Editing a minibinder against a zinc-ribbon domain-containing protein

The target was a zinc-ribbon domain-containing protein from Ferrithrix thermotolerans, possibly just one domain of it.

Target sequence: MPNCHTCALPVPNSANVCSYCGVGLDGSGQYRVSKDGDKFTLSAGGVVVAVATPKEEVFQLKRPGALASENYLVPVDGSANPSVAILNRALDSIVQLTFEGSKSTSISATVETGLVSLRLMLRRDGEIGVHLINGDGAVVLFASQDQDSNDIGLDLLLMKPNPELLPMGYFGIIVALMQYALK

Starting binder, 94 residues: GDEEFKELAKEHLEDFKADEDFDVEGLKDMNDEDLDNFAEGLLEFAKSEAWDNEEAFKDVLREYGISVESEEEKDNFVLMFILFKRAASKYLGR

In silico complex, binder last:
């Protein structure tokens, strides 16, 4: 039995969708990033799949119950525009976000097969909405604020995700947006 | 500059020393003079050729009585190294 890439629970080989968290085996589907105090939580189908915990402006991104972080979200100093990076355990940057204004953020991601560019567009018409748009112009993620929820968070619809960014790359992007862009 | 680097390094060390959840052996025992000496040692290391080498940074920590042995301490060590490199970039041009 393979494990779900999102929640890590075993699923049948014939499954199109994980029966535990409800996302596709390619990682597409519905997620939520919520903030509780200074921490962020990524969930799918009510299952917590990652937590981001801040220390000294650095977020440590890890699976629930893990002793060690898989990734770190770090402010990047010295640039003309505010920037953050998502680092792996070897401290290589796998995602960089540069905040270029109120309506867009340039995002680049380094993966094994090359550089992937994503563009974030923010909507300001009285509601929070976020699109991640890849280099071909296709929307790969929708995010919106649930006005009926008791908690602060974004509901996400992830479409045709890059498997090298699942789940921590996308989680870190949304944490960065909530922490530095959507205030 | 050198003094700004030491001030930031000491500030981070004081914050970590006060943090109940930051568990790195040796740090809790340091008095103010120890922290000043450690910040000076970090400045000297930041100017060295090995400044961005993780194992060399760990050796510097050991010189000041700080050891990293458990998997949980490794995460805290990585955080210290990240903040050290940020300070060196910001104030020393590294």
């Amino acid at each position: 039995m393979p494990n779900c890439h999102t929640c890590a629970l075993p699923v049948p080989n014939s499954a199109n969708v994980c029966s535990y968290c409800g996302v596709g085996l390619d990682g597409s589907g519905q997620y939520r990033v919520s903030k509780d105090g200074d921490k962020f939580t990524l969930s799918a189908g009510g299952v917590v799949v990652a937590v981001a915990t801040p220390k000294e402006e650095v977020f440590q991104l890890k699976r629930p119950g893990a002793l060690a972080s898989e990734n770190y979200l770090v402010p990047v100093d010295g640039s003309a525009n505010p920037s953050v990076a998502i680092l792996n355990r070897a401290l290589d940057s796998i995602v960089q976000l540069t905040f270029e204004g109120s309506k867009s953020t340039s995002i680049s991601a380094t993966v094994e097969t090359g550089l992937v560019s994503l563009r974030l567009m923010l909507r300001r018409d009285g509601e929070i909405g976020v699109h991640l748009i890849n280099g071909d112009g296709a929307v790969v993620l929708f995010a919106s604020q649930d006005q009926d929820s008791n908690d602060i968070g974004l509901d996400l619809l992830l479409m045709k995700p890059n498997p090298e960014l699942l789940p921590m790359g996308y989680f870190g992007i949304i944490v960065a947006l909530m922490q530095y862009a959507l205030k | 500059g050198d003094e700004e680097f030491k001030e930031l390094a000491k500030e981070h060390l004081e914050d970590f020393k006060a943090d109940e959840d930051f568990d790195v052996e040796g740090l809790k025992d340091m008095n103010d003079e120890d922290l000043d000496n450690f910040a000076e040692g970090l400045l000297e290391f930041a100017k060295s050729e090995a400044w961005d080498n993780e194992e060399a940074f760990k050796d510097v920590l050991r010189e000041y009585g700080i050891s990293v042995e458990s998997e949980e301490e490794k995460d805290n060590f990585v955080l210290m190294f990240i903040l050290f490199k940020r300070a060196a970039s910001k104030y020393l041009g590294r």

The site was a set of strands and their flanking loops. Target V58, Y72, V74, L87 and L91 formed a hydrophobic patch, bordered by a polar cluster of Q60, K62, S69 and R89 and by charged residues including K55, E56, E57 and D77. The starting binder laid helix 4 across the patch, with helix 1 beside target E56. All structures and outcomes here were computed, and none has been tested experimentally.

1. The first candidate, L79F, was predicted to bind far more weakly than the starting design. Binder L79, on helix 4, had rested against target K55 and V58, but with phenylalanine there the complex could not be modelled reliably. A rigid aromatic ring probably needed more room than this spot offered.

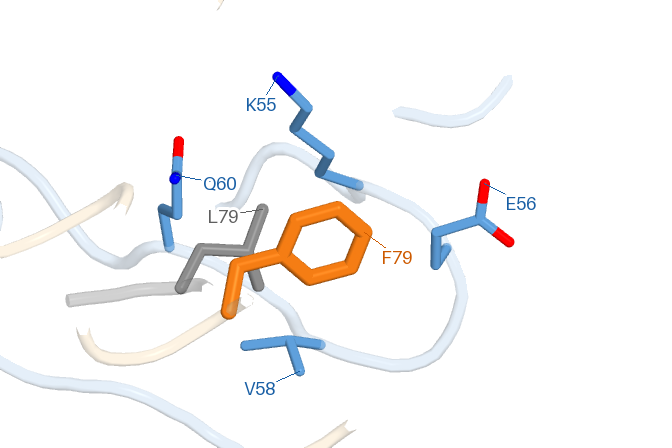
Binder edit L79F near target K55, E56, V58 and Q60, with the old side chain in gray, the new one in orange and target residues in blue. Dashes in these pictures mark polar contacts in a single prediction; the text follows the consensus of the predictions, so the two can differ.

2. L79V was expected to enhance affinity, and it became the current lead. Like leucine, valine touched target V58, but it traded K55 for Q60 and Y72. Elsewhere, binder F16 and F22 settled against target K55, and binder N76 gained a hydrogen bond to Q60. Taken with the phenylalanine result, this suggested that a smaller side chain let the helix seat better.

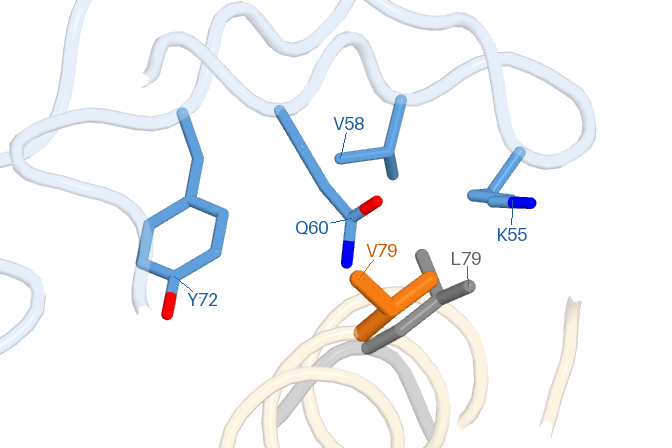
Binder edit L79V with target K55, V58, Q60 and Y72.

3. D75Y was predicted to impair binding severely. Binder D75, on helix 4, had hydrogen-bonded to target Q60, Y72 and both the side chain and backbone of S69, while forming salt bridges with K62 and R89. The tyrosine variant had no dependable placement on the target. A large neutral ring was presumably a poor substitute for a compact carboxylate among so many hydrogen-bond donors.

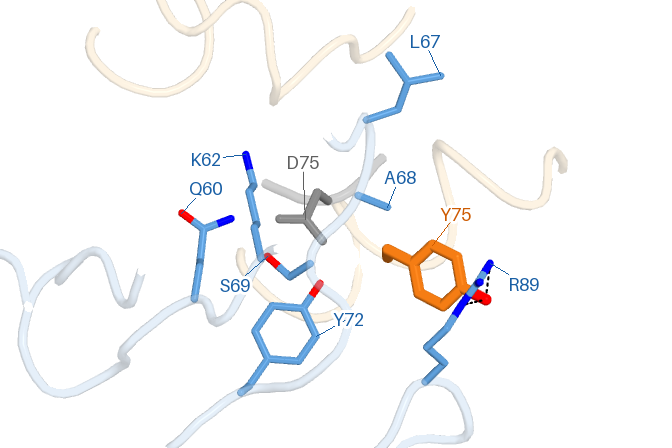
Binder edit D75Y among target Q60, K62, S69, Y72 and R89.

4. With V78W, the binder was predicted to bind more weakly. Tryptophan met the same target residues as valine, Y72 and L91. Further along helix 4, I82 gained contact with target L87 and L83 with E57, while R86 shifted its packing from target D77 to V74. These contacts did not clearly explain the loss, though the bulky indole may have nudged the helix.

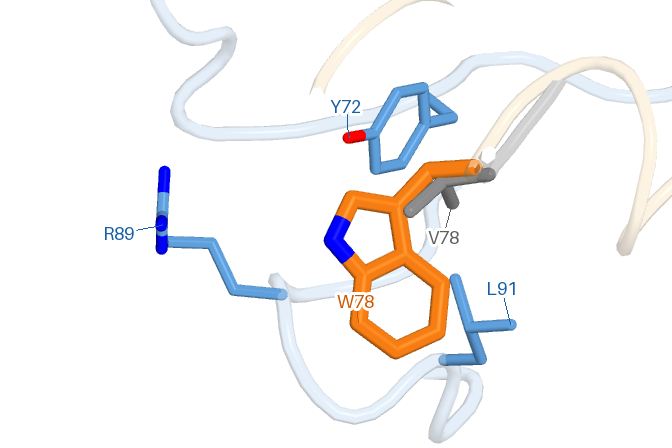
Binder edit V78W beside target Y72, R89 and L91.

5. H12Q+D75E+I82L+K85V was expected to reduce affinity sharply. On helix 1, Q12 lost the histidine's hydrogen bond to target E56. Binder E75 kept the aspartate's hydrogen bonds but not its salt bridges, L82 exchanged target V74 for V58 and L87, and V85 gave up a marginal contact with L91. Binder F16 and D19 also let go of target K55, and N76 of Q60. The polar contacts had thinned in several places, and no single edit could be blamed.

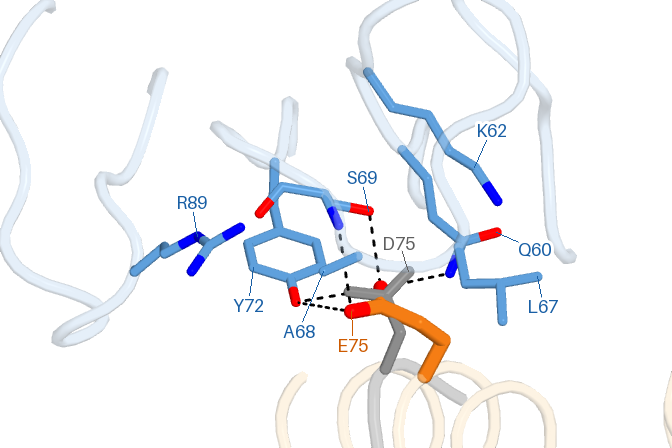
Binder edit D75E with target Q60, K62, S69, Y72 and R89.

6. D15N was predicted to improve binding and joined L79V in the current lead. Binder D15, on helix 1, had placed its negative charge close to target E56. Asparagine, nearly the same shape but neutral and able to donate a hydrogen bond, kept the contact and bonded to that glutamate. Replacing repulsion with attraction was the likely benefit, although binder I82 also gained contact with target L87.

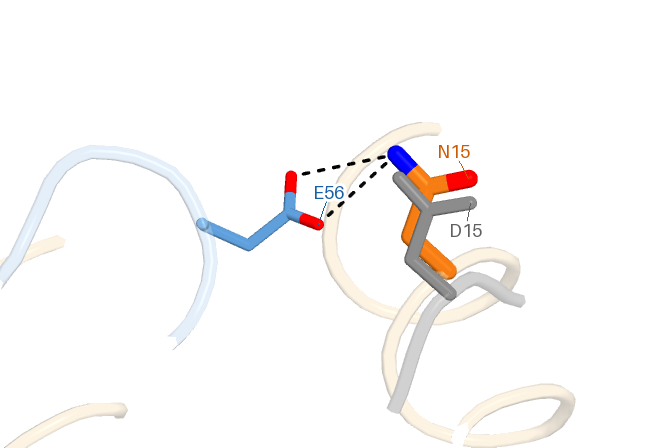
Binder edit D15N next to target E56.

7. The candidate D19Q+E71I+V78L+V79D was predicted to bind much more weakly, and no credible complex emerged. In the current lead, binder loop residue D19 formed a salt bridge with target K55, E71 touched L67, V78 met Y72 and L91, and V79 nestled among K55, V58, Q60 and Y72. Burying a carboxylate at position 79 seemed the likeliest problem, perhaps compounded by removing the charge at 19, but neither edit was tested alone.

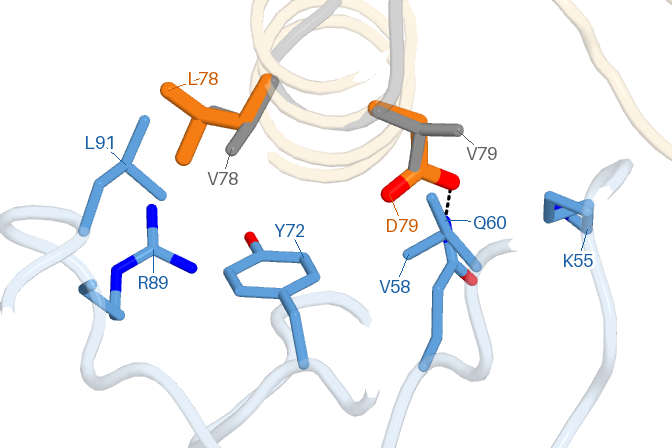
Binder edits V79D and V78L with target K55, V58, Q60, Y72 and L91.

8. A9V+V24M+V78L+K90I was expected to enhance affinity, and all four edits entered the current lead. Binder positions 9, in helix 1, and 24, in a loop, had no persistent target contact before or after. L78 retained valine's partners, target Y72 and L91, while I90 lay against target D77, which lysine had only grazed. Binder R86 exchanged its salt bridges with target E57 and D77 for packing against E57 and hydrogen bonds to the backbone of P75 and D77. A closer fit along helix 4 was plausible, but the credit belonged to the set.

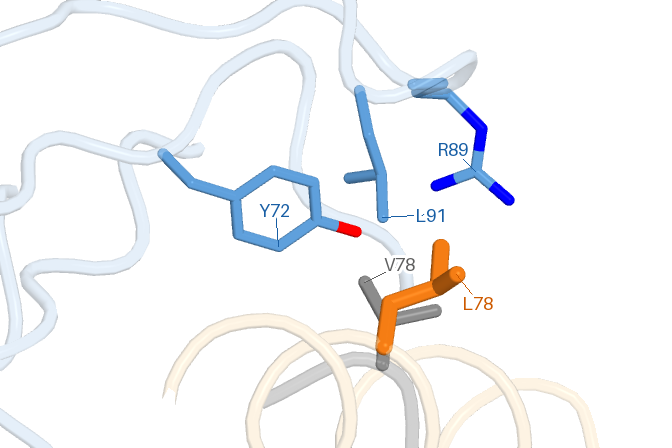
Binder edit V78L beside target Y72, R89 and L91.

9. F16E+D21A+E72D+I82T was predicted to impair binding heavily, leaving the binder's position uncertain. Binder D21 and E72 had only brushed target K55 and L67, respectively. F16, however, had leaned on target K55 and E56, and I82 had sat amid V58, Y72, V74, L87 and L91. A new acid near E56 and a smaller, polar residue on the hydrophobic patch could each have contributed.

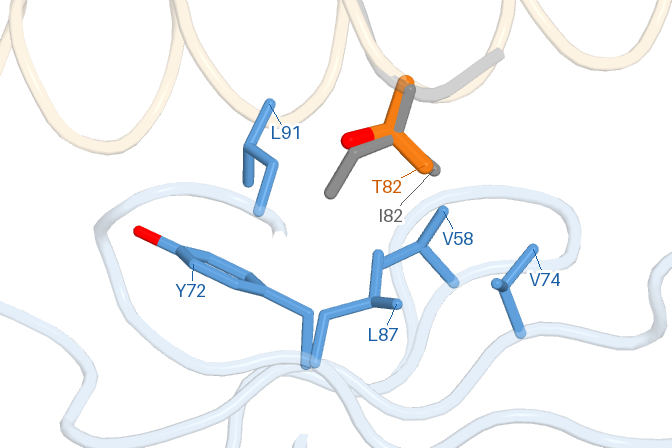
Binder edit I82T, overlaid on the earlier design's pose, with target V58, Y72, V74, L87 and L91.

10. I82K on its own was expected to reduce affinity drastically. Isoleucine had filled the middle of the target's hydrophobic patch, and the lysine variant found no convincing way to dock. Burying a charged amine costs its hydration, and these surroundings probably offered little in return.

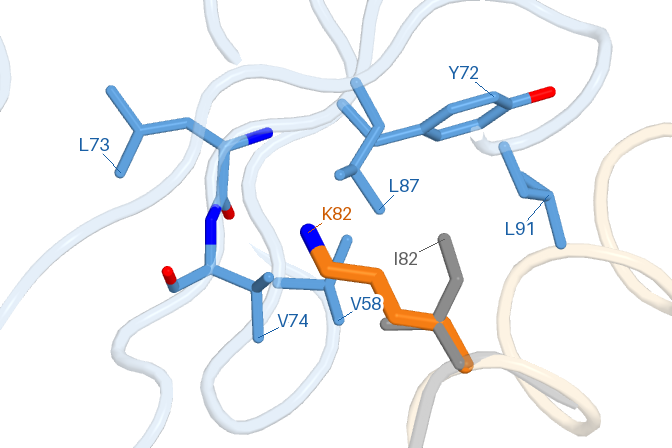
Binder edit I82K, overlaid on the earlier design's pose, among target V58, Y72, V74, L87 and L91.

11. For D21N+F81L+R86Y+I90E, the prediction was weaker binding. Binder N21 gained a backbone hydrogen bond with target K55, and L81 preserved phenylalanine's contact with L91. Y86, though, lost arginine's hydrogen bonds to the target backbone at P75 and D77 and scarcely reached P75, while E90 put a negative charge beside D77. The changes at 86 and 90 offered the readiest explanation, though their effects could not be separated.

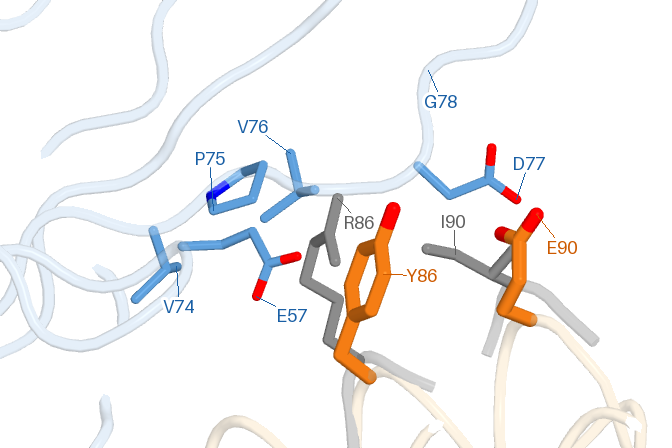
Binder edits R86Y and I90E near target E57, V74, P75 and D77.

12. F16M was predicted to leave binding about the same, so the current lead kept its phenylalanine. The ring had rested on target K55 and E56, whereas methionine made only a glancing contact with E56. That packing apparently contributed little.

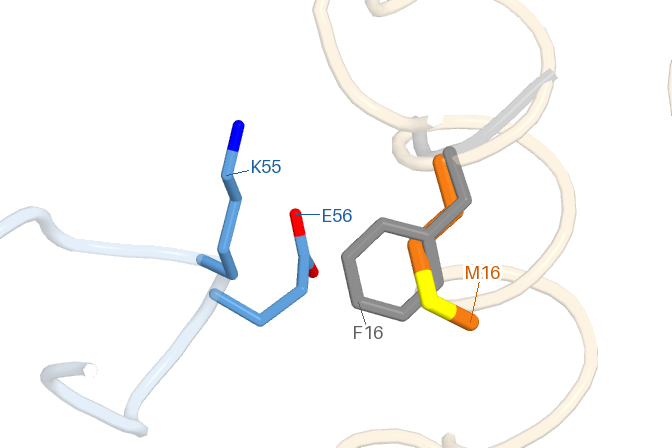
Binder edit F16M beside target K55 and E56.

13. E11M+F22Y+D75H+I82R was predicted to bind far more weakly, with no trustworthy arrangement of the two chains. Binder E11 had been at the fringe of target E56, and F22 had lain against K55. The other edits took the carboxylate out of the target's polar cluster and put a positive charge on its hydrophobic patch. Both echoed earlier single edits at 75 and 82, so either might have sufficed.

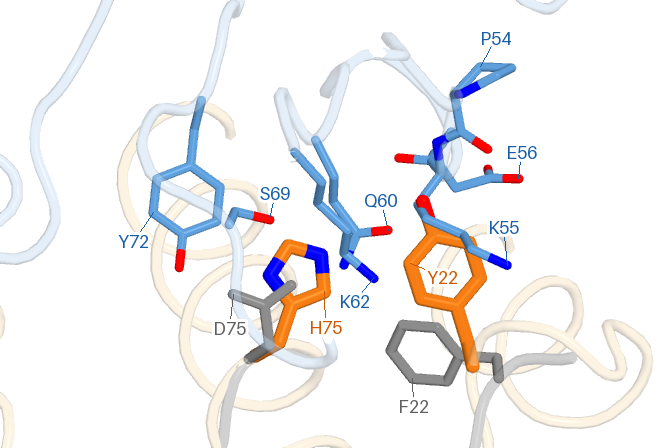
Binder edits D75H and F22Y, overlaid on the earlier design's pose, with target K55, Q60, K62, S69 and Y72.

14. No appreciable change in affinity was expected from E71Q, and it was not kept. Glutamine touched target L67 just as glutamate had. Binder E71 had formed a salt bridge with target R89 in the starting design but no longer did in the current lead, which may be why its charge was dispensable.

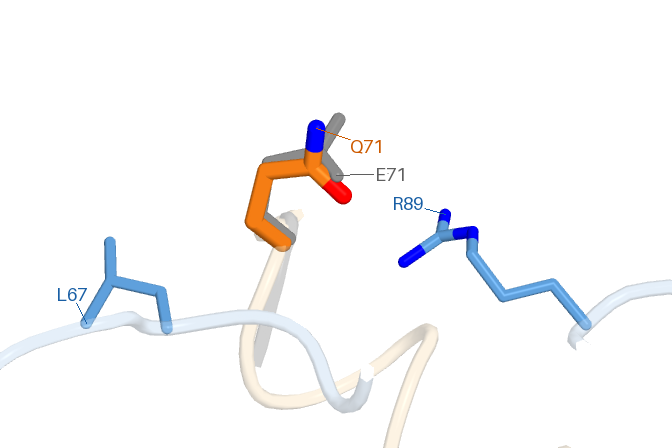
Binder edit E71Q near target L67 and R89.

15. D75M was predicted to impair binding greatly, and the modelled complex became unreliable. Methionine could not reproduce the aspartate's hydrogen bonds to target Q60, S69 and Y72 or its salt bridge with R89. Since it is slimmer and more flexible than tyrosine, the result pointed to lost polar chemistry, beyond any problem of bulk.

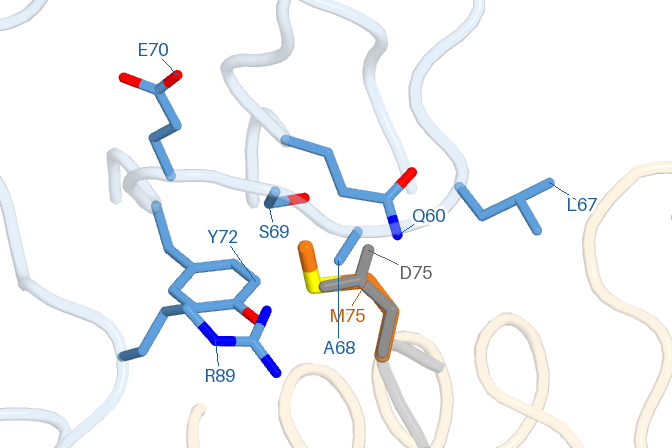
Binder edit D75M, overlaid on the earlier design's pose, with target Q60, S69, Y72 and R89.

16. D75E, this time alone, was predicted to bind about as tightly as the current lead, which stayed unchanged. Glutamate preserved the hydrogen bonds to target Q60, S69 and Y72 and the salt bridge with R89. Binder R86 regained its salt bridge with target E57, while F16 and F22 lost touch with K55, and E71 with L67. The cluster seemed to tolerate a longer side chain provided the carboxylate remained.

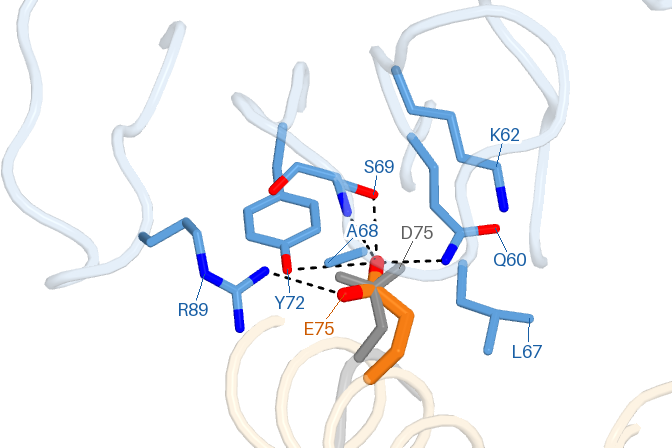
Binder edit D75E among target Q60, K62, S69, Y72 and R89.

The best design was candidate 8, which carried A9V+D15N+V24M+V78L+L79V+K90I relative to the start. It was predicted to bind far more tightly than the starting binder, and its interface was modelled with confidence.

Final binder: GDEEFKELVKEHLENFKADEDFDMEGLKDMNDEDLDNFAEGLLEFAKSEAWDNEEAFKDVLREYGISVESEEEKDNFLVMFILFKRAASIYLGR

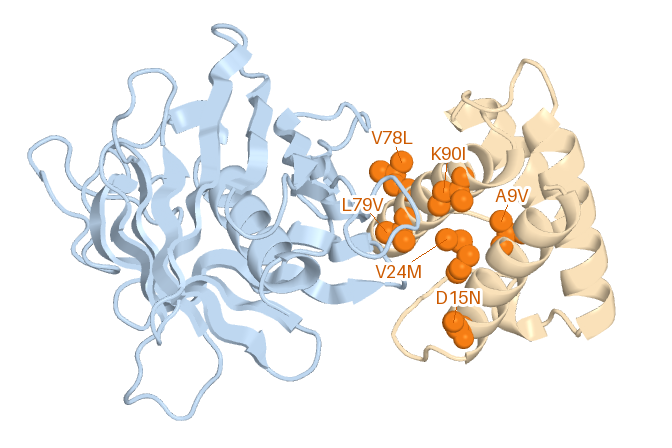
The whole final complex, with the target in pale blue, the binder in pale orange and side chains that differ from the start as orange spheres.

The predictions favored a binder whose helix 4 paired a carboxylate with well-fitted aliphatic side chains. Binder position 75 needed aspartate or glutamate to engage target Q60, S69, Y72 and R89, and neither tyrosine nor methionine could stand in. Position 82 suited isoleucine at the centre of the hydrophobic patch, where a positive charge was best avoided. Size mattered alongside it: valine was preferred to leucine and especially phenylalanine at 79, while 78 accommodated valine or leucine but fared worse with tryptophan.

At the edges, the predictions favored a neutral hydrogen-bond donor such as asparagine at binder position 15, facing target E56. Arginine at 86, bonded to the target backbone, and isoleucine at 90 were also part of the best design, though their support came only from combined edits. Positions 16 and 71 tolerated conservative changes. The main things to avoid were bulky rings at 78 and 79, charge on the hydrophobic patch, loss of the carboxylate at 75, and acidic side chains beside target E56 and probably D77.